Biochemist: The target is human gamma-glutamylcyclotransferase: MANSGCKDVTGPDEESFLYFAYGSNLLTERIHLRNPSAAFFCVARLQDFKLDFGNSQGKTSQTWHGGIATIFQSPGDEVWGVVWKMNKSNLNSLDEQEGVKSGMYVVIEVKVATQEGKEITCRSYLMTNYESAPPSPQYKKIICMGAKENGLPLEYQEKLKAIEPNDYTGKVSEEIEDIIKKGETQTL

The starting nanobody, numbered sequentially, is: QLQLVESGGGLVQAGGSMRLSCAASRNIKFLRVGWHRQAPGKQRELVAKIFVNIIDYADSVKGRFTISRDNTKNTVYLQMNSLKVEDTAVYYCAAGYQPRGFDYWGQGTQVTVSS

Predicted starting complex, target first:
């Protein structure tokens, strides 16, 4: 029904930070695999950006076997995502997961808006050097599951569903395959 | 449309310094912005680029040139030190939205290094 936006109105404290996710970390179970402290904060919109998928530094992800999510500035477009409140002790781990030292993603700071229009500042990531490439079916599925689970706008969910994946038919990690399997049984 | 206006070019003695400016008509915080140059009879070449916190330089200018950005003025700078005659060229500011290259170009500013 009416989405009030943030579940935690206190915002970050000295021991936490806000992370804006727009890819596989839209899904709670996925982000919790490597970030058990991540707590849902709100759904938010990043204005004047567009979602894309690509091979960082020309290399296809060994985890996902397809393009992985990034964002780029695109006037008039928007990206919806989930803001997670995270423990500062996990900050280095998150940067490592995003391959910051190897240049896979770089750290950025973005201003996002809740559905009520409140502006919040979040840590996020983008690729500076990539070639556009379609995501694998599993990567897309995880993103769509997260968007549905956390209540991203229905029109945006439809845009995500319309993304044409590549033709990868193999497997991803057992952990991810299990998450996908759970999601499929829950939609009965 | 994004517009880019260069300034700061001119004549300088070898060994001297010069700072080029590129004023943008829109927010450049998340744009790829770069300086290119074209000497007579040569192809245009990238000199330096900045995107977010990532900066790259051509080998020929490393240690001598510095690119920087002032987001409050929507301006990108190229500080050129220890100039050589070989640095003589028209310098162009360029910008683009990912994932494409540089889609928007300024008119260029002449830099002439005399010996």
């Amino acid at each position: 029904m009416a989405n009030s936006g943030c579940k935690d109105v206190t915002g970050p404290d000295e021991e936490s930070f806000l992370y804006f996710a727009y890819g596989s970390n839209l899904l709670t179970e996925r982000i919790h695999l490597r970030n058990p402290s991540a707590a849902f904060f709100c759904v938010a919109r990043l204005q004047d950006f567009k979602l894309d998928f690509g091979n960082s530094q020309g290399k296809t992800s060994q985890t996902w076997h397809g393009g992985i999510a990034t964002i780029f500035q695109s006037p008039g477009d928007e990206v919806w995502g989930v803001v997670w409140k995270m423990n500062k002790s996990n900050l280095n781990s998150l940067d490592e997961q995003e391959g910051v030292k190897s240049g896979m993603y770089v750290v950025i700071e973005v201003k996002v808006a809740t559905q009520e229009g409140k502006e919040i500042t979040c840590r996020s990531y983008l690729m500076t050097n990539y070639e556009s490439a379609p995501p694998s079916p599993q990567y897309k599925k995880i993103i769509c599951m997260g968007a549905k689970e956390n209540g991203l706008p229905l029109e945006y969910q439809e845009k995500l569903k319309a993304i044409e994946p590549n033709d990868y038919t193999g497997k991803v990690s057992e952990e991810i395959e299990d998450i996908i399997k759970k999601g499929e049984t829950q939609t009965l | 449309q994004l517009q880019l206006v260069e300034s700061g070019g001119g004549l300088v003695q070898a060994g001297g310094s010069m700072r080029l400016s590129c004023a943008a008509s829109r927010n450049i915080k998340f744009l790829r912005v770069g300086w290119h140059r074209q000497a007579p009879g040569k192809q245009r070449e990238l000199v330096a680029k900045i995107f977010v916190n990532i900066i790259d330089y051509a080998d020929s200018v490393k240690g001598r040139f510095t690119i920087s950005r002032d987001n409050t003025k929507n301006t990108v700078y190229l500080q050129m030190n220890s100039l050589k005659v070989e640095d003589t060229a028209v310098y162009y500011c360029a910008a683009g939205y990912q994932p494409r290259g540089f889609d928007y170009w300024g008119q260029g500013t002449q830099v002439t290094v005399s010996s």

Structural biologist: All structures and outcomes here are computed predictions, with no experiment to confirm them.

Biochemist: If the nanobody acquires F51L+N53T+I55T, which way does binding move?

Structural biologist: Upward, by prediction, so this mutant becomes the reference for the next changes. In CDR2, Leu51 keeps Phe51's contact with target Thr128 but loses Leu126. Binder position 53 only grazes the target, and 55 makes no lasting contact. Binder Pro99 also loses target Tyr130, so the contacts don't explain the gain.

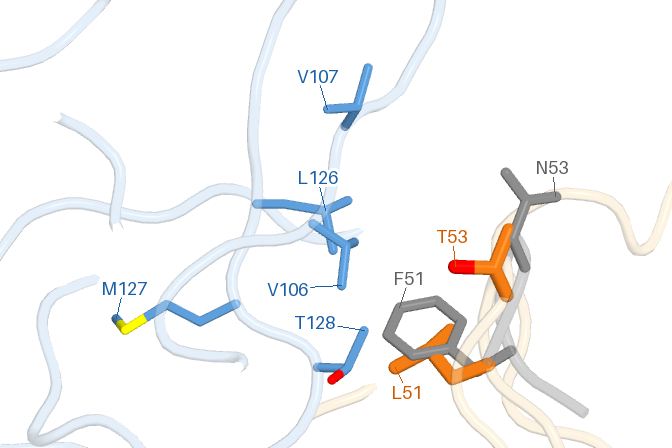
F51L+N53T near target Val106, Leu126 and Thr128, with old side chains gray, new ones orange and target residues blue. Each close-up shows one of several predicted models, with close polar atoms joined by dashes; some don't hold up in repeat predictions, and the text doesn't count them.

Biochemist: How would L31M+I54V change the interaction?

Structural biologist: It is predicted to strengthen it, and both changes stay. Met31 in CDR1 brushes target Gln73 as leucine does, while the smaller Val54 keeps target Thr128 and loses Val106. Neither offers an obvious cause.

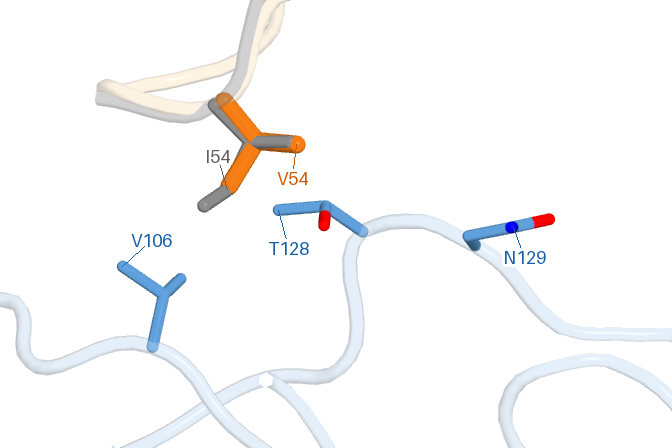
I54V beside target Val106, Thr128 and Asn129.

Biochemist: Does R32S+V52Y+Y97H raise, lower or preserve binding?

Structural biologist: It lowers predicted binding sharply, so the reference stands. Ser32 loses arginine's faint touch on target Thr128, Tyr52 keeps valine's partners, and His97 holds target Gln73 but loses Pro75. Binder Gln98 also loses its hydrogen bond to the target's Met127 backbone and its packing against Thr128 and Tyr130. A loosened CDR3 may be the cost.

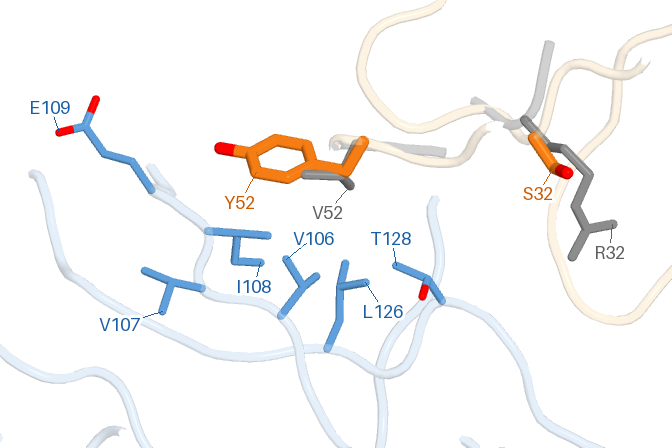
V52Y+R32S with target Val106, Ile108 and Thr128.

Biochemist: Where does I28T+K29T+D103E take binding?

Structural biologist: Slightly upward in the prediction, giving a new reference. None of the new side chains makes a steady contact, and Lys29's marginal touch on target Glu109 disappears. The benefit may be indirect, since binder Phe30 gains target Leu126 and binder Val54 gains target Val106.

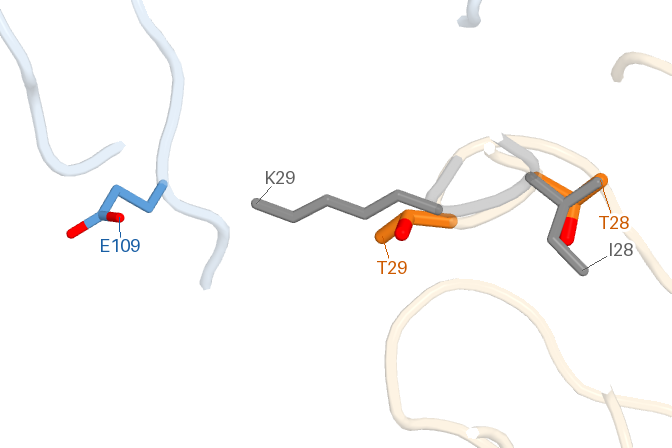
K29T+I28T with target Glu109.

Biochemist: What would F30S+M31S+P99M do to the interaction?

Structural biologist: Weaken it greatly, by prediction, leaving no reliable pose. In the reference, binder Phe30 lies against target Phe49, Gln73, Ile108 and Leu126, and binder Pro99 against target Phe72 and Tyr130, while Met31 is peripheral. Serine probably cannot cover Phe30's largely hydrophobic patch, though the three changes aren't separable.

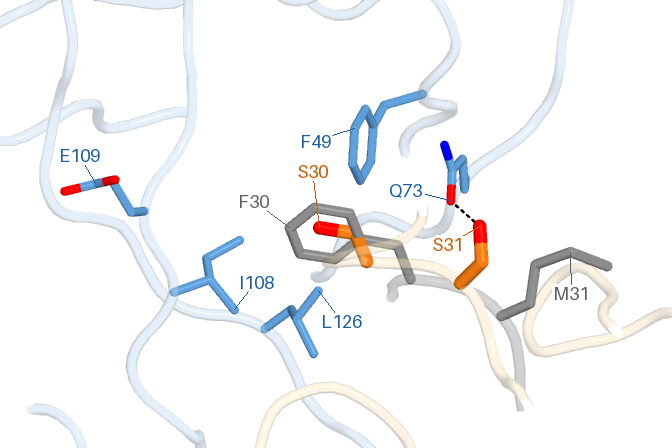
F30S+M31S with target Phe49, Gln73, Ile108 and Leu126.

Biochemist: Is binding raised, lowered or preserved by F30Y+L51F+P99G?

Structural biologist: Predicted binding falls steeply, and the nanobody's placement becomes uncertain. Tyr30 brings a hydroxyl to that hydrophobic patch, Phe51 restores bulk beside target Thr128, and Gly99 removes proline's packing and rigidity. Any of them could contribute.

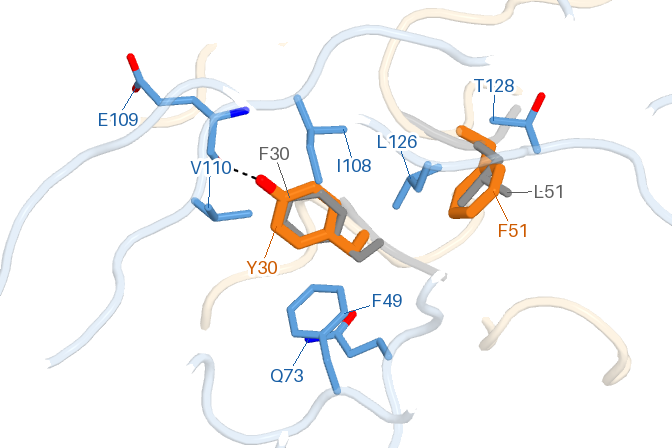
F30Y+L51F with target Phe49, Ile108, Leu126 and Thr128.

Biochemist: Suppose the reference acquires Q98H+P99T. Which way does binding go?

Structural biologist: Downward, the prediction says. His98 retains target Tyr130 but loses Phe72, Thr128 and the bond to the Met127 backbone. Thr99 keeps only target Phe72. Glutamine's flexible amide may reach that backbone in a way a histidine ring cannot.

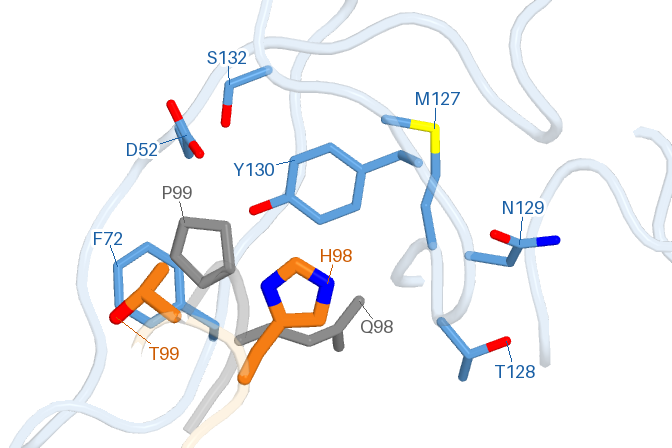
Q98H+P99T with target Phe72, Met127, Thr128 and Tyr130.

Biochemist: How would Y97W+P99I affect the interaction?

Structural biologist: It is expected to weaken it severely, and no trustworthy pose emerges. The reference's Tyr97 rests on target Gln73 and Pro75. Tryptophan might be too large there, or replacing Pro99 might reshape CDR3.

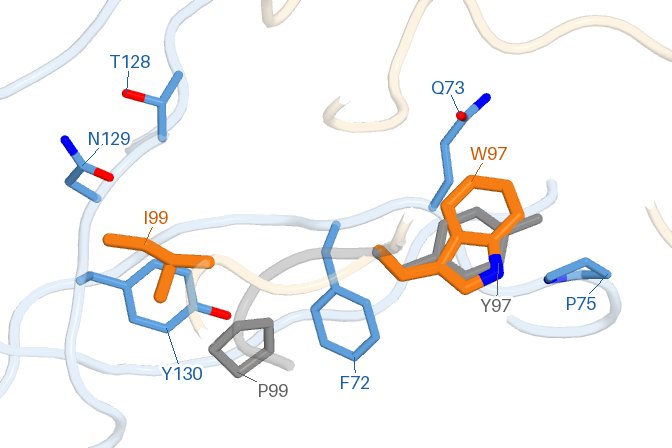
P99I+Y97W with target Phe72, Gln73, Pro75 and Tyr130, the old binder laid onto the new pose.

Biochemist: Does F30W alone raise, lower or preserve binding?

Structural biologist: It lowers modelled binding. Trp30 meets the same four target residues as phenylalanine, but binder Val54 loses target Val106. Perhaps the larger ring shifts the neighboring CDR2 while gaining no partners of its own.

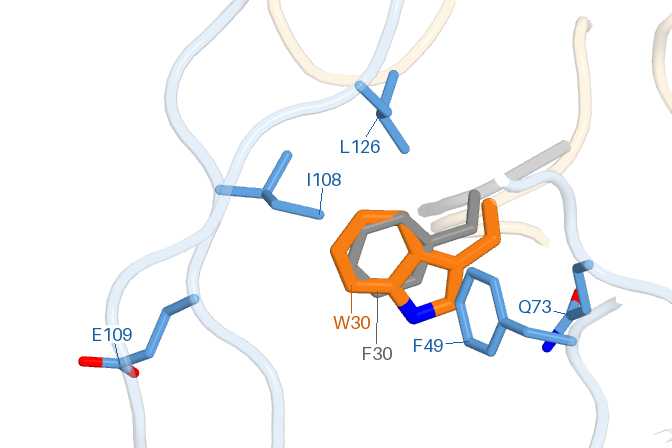
F30W with target Phe49, Gln73, Ile108 and Leu126.

Biochemist: In which direction would V52M+V54Y+P99I move binding?

Structural biologist: Far downward, by prediction, with no dependable pose. In the reference, Val52 sits on target Ile108, and Val54 on target Val106 and Thr128. Larger residues may crowd that surface, but Ile99 also appears in another much poorer mutant and could be responsible.

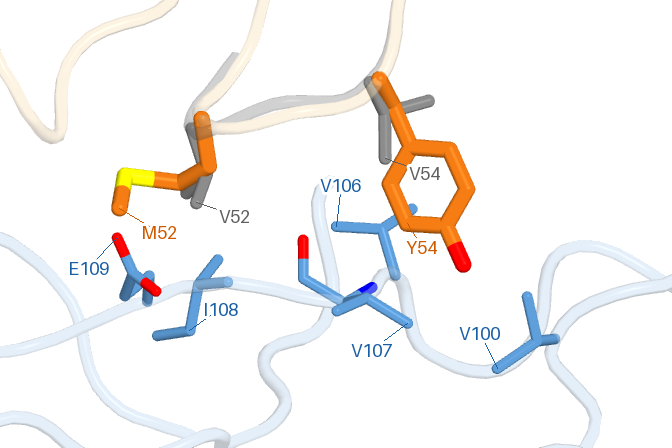
V54Y+V52M with target Val106 and Ile108, the old binder laid onto the new pose.

Biochemist: How would P99N change the interaction?

Structural biologist: It is predicted to strengthen it, and this becomes the reference. Asn99 trades proline's packing against target Phe72 and Tyr130 for a hydrogen bond to Tyr130. Binder Val54 loses target Val106, and binder Gln98 stops packing against target Thr128 and Tyr130. The gain belongs to this single change, plausibly because the short amide's bond outweighs the lost packing.

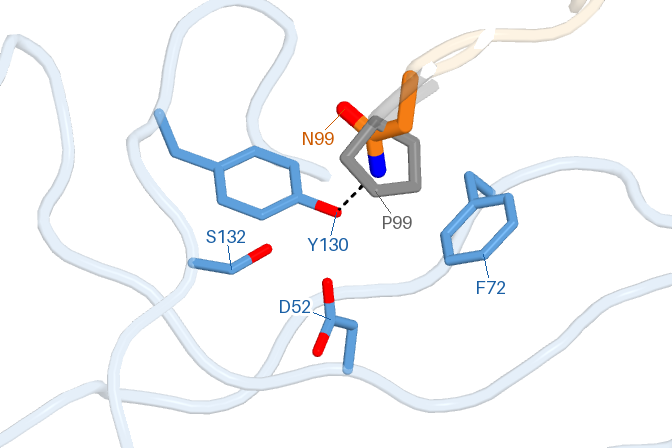
P99N with target Asp52, Phe72 and Tyr130.

Biochemist: Would M31Y+V52F raise binding, lower it or preserve it?

Structural biologist: Lower it greatly in the prediction, which cannot settle on a pose. The reference's Met31 only skims target Gln73, while its Val52 fits against target Val106 and Ile108. An aromatic ring may be too bulky at either position.

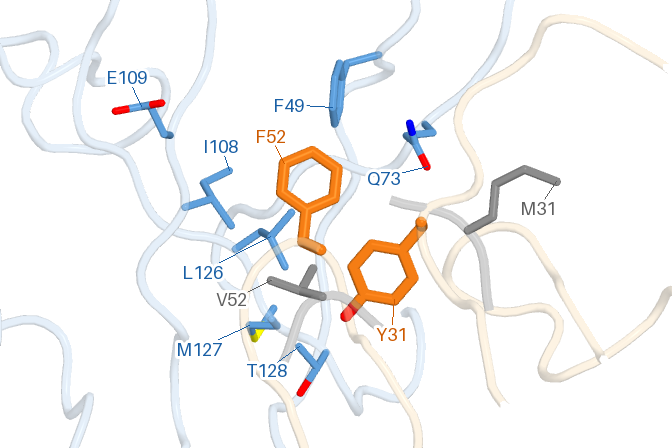
V52F+M31Y with target Phe49, Gln73 and Ile108.

Biochemist: With T53V+Y97D+Q98Y, where does binding head?

Structural biologist: Steeply downward, as computed, again without a credible pose. Binder Thr53 hardly reaches the target, so CDR3 is the likelier cause. Asp97 replaces a packing ring with a charge, and Tyr98 replaces the glutamine that bonds to the target backbone at Met127 and Thr128.

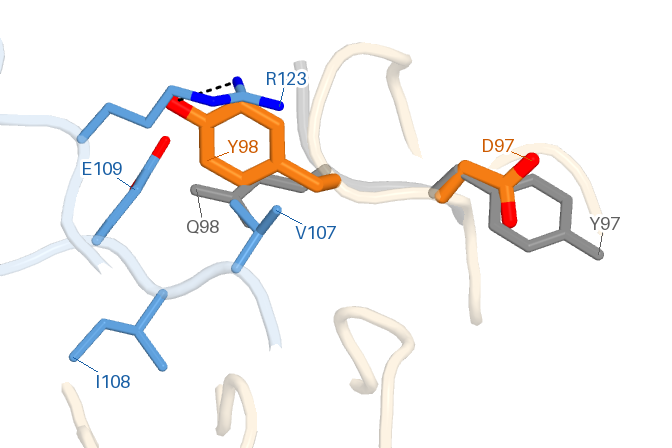
Q98Y+Y97D with target Val107, Ile108, Glu109 and Arg123, the old binder laid onto the new pose.

Biochemist: What does M31L+N99G+G101P do to the interaction?

Structural biologist: It weakens the predicted interaction a great deal. Leu31 still brushes target Gln73, and binder position 101 has no lasting contact either way, but Gly99 loses the bond to target Tyr130. That loss probably matters, and glycine and proline could also alter the loop's shape.

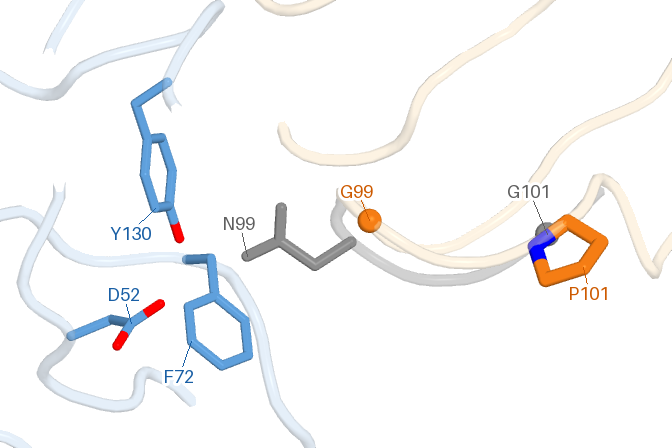
N99G+G101P with target Asp52, Phe72 and Tyr130.

Biochemist: Does L51F+N99G+E103D leave binding higher, lower or the same?

Structural biologist: Much lower, by prediction. Phe51 contacts target Thr128 as leucine does, and binder position 103 stays out of contact. Gly99 again forfeits the Tyr130 bond, and binder Gln98 loses target Phe72. Every mutant with Gly99 fares badly, though none isolates it.

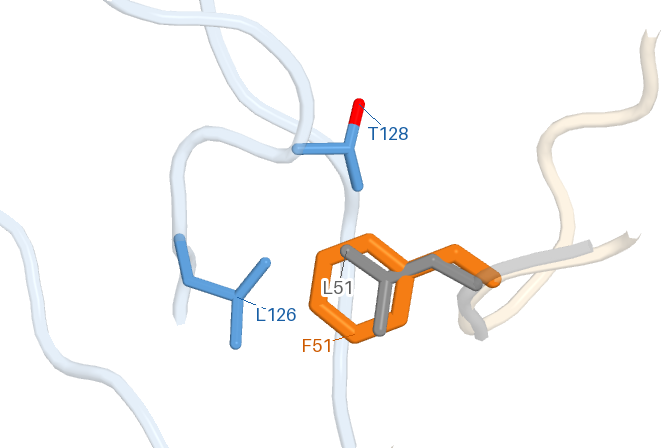
L51F with target Leu126 and Thr128.

Biochemist: If the reference acquires only V52Y, which way does binding move?

Structural biologist: Downward, as modelled. Tyr52 keeps target Ile108 and bonds to the Glu109 backbone, but loses Val106. Binder Asn99 gains a bond to target Asp52, and binder Gln98 shifts its packing from target Phe72 to Thr128. Valine's compact fit on this hydrophobic strand seems worth more than the added hydrogen bonds.

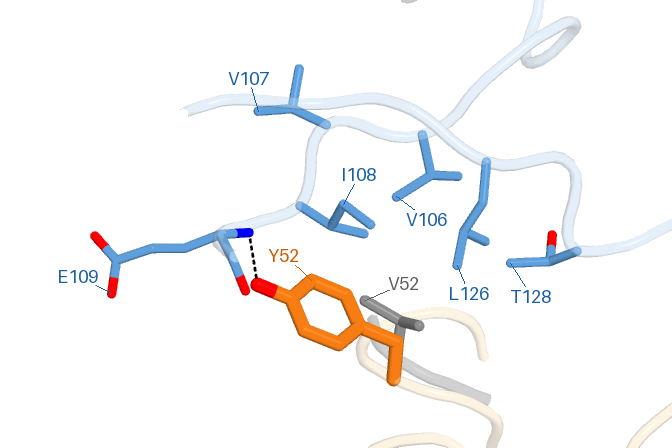
V52Y with target Val106, Ile108 and Glu109.

Biochemist: Which design comes out best overall?

Structural biologist: The one carrying I28T+K29T+L31M+F51L+N53T+I54V+I55T+P99N+D103E. Its interface is confidently modelled, and its predicted binding is far better than the starting nanobody's: QLQLVESGGGLVQAGGSMRLSCAASRNTTFMRVGWHRQAPGKQRELVAKILVTVTDYADSVKGRFTISRDNTKNTVYLQMNSLKVEDTAVYYCAAGYQNRGFEYWGQGTQVTVSS

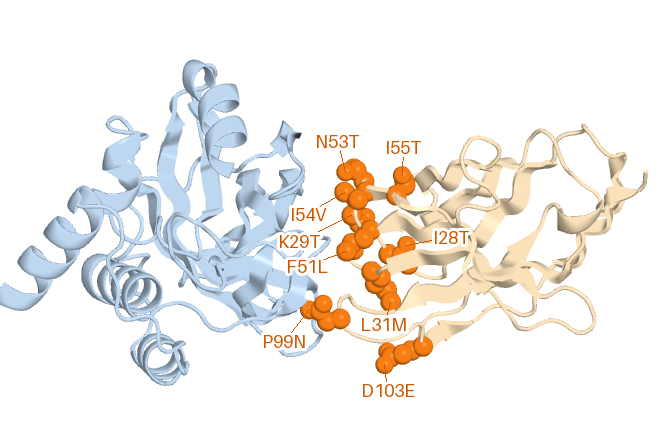
The final complex, with the target pale blue, the binder pale orange and side chains that differ from the start as orange spheres.

Biochemist: So what does this target want from a binder?

Structural biologist: The predictions favor phenylalanine at binder position 30, against target Phe49, Gln73, Ile108 and Leu126. In CDR2 they favor modest aliphatic side chains, with Val52 on target Val106 and Ile108, and Leu51 and Val54 on target Thr128. In CDR3 they favor Tyr97 on target Gln73 and Pro75, followed by two amides: Gln98 bonding to the target's Met127 and Thr128 backbone, and Asn99 to target Tyr130.

Single changes support the choices at 30, 52 and 99, while the rest depend on combined changes. The predictions argue against tryptophan at 30 and tyrosine at 52 and, less directly, against other bulky CDR2 residues, glycine at 99, and replacing Tyr97 or Gln98.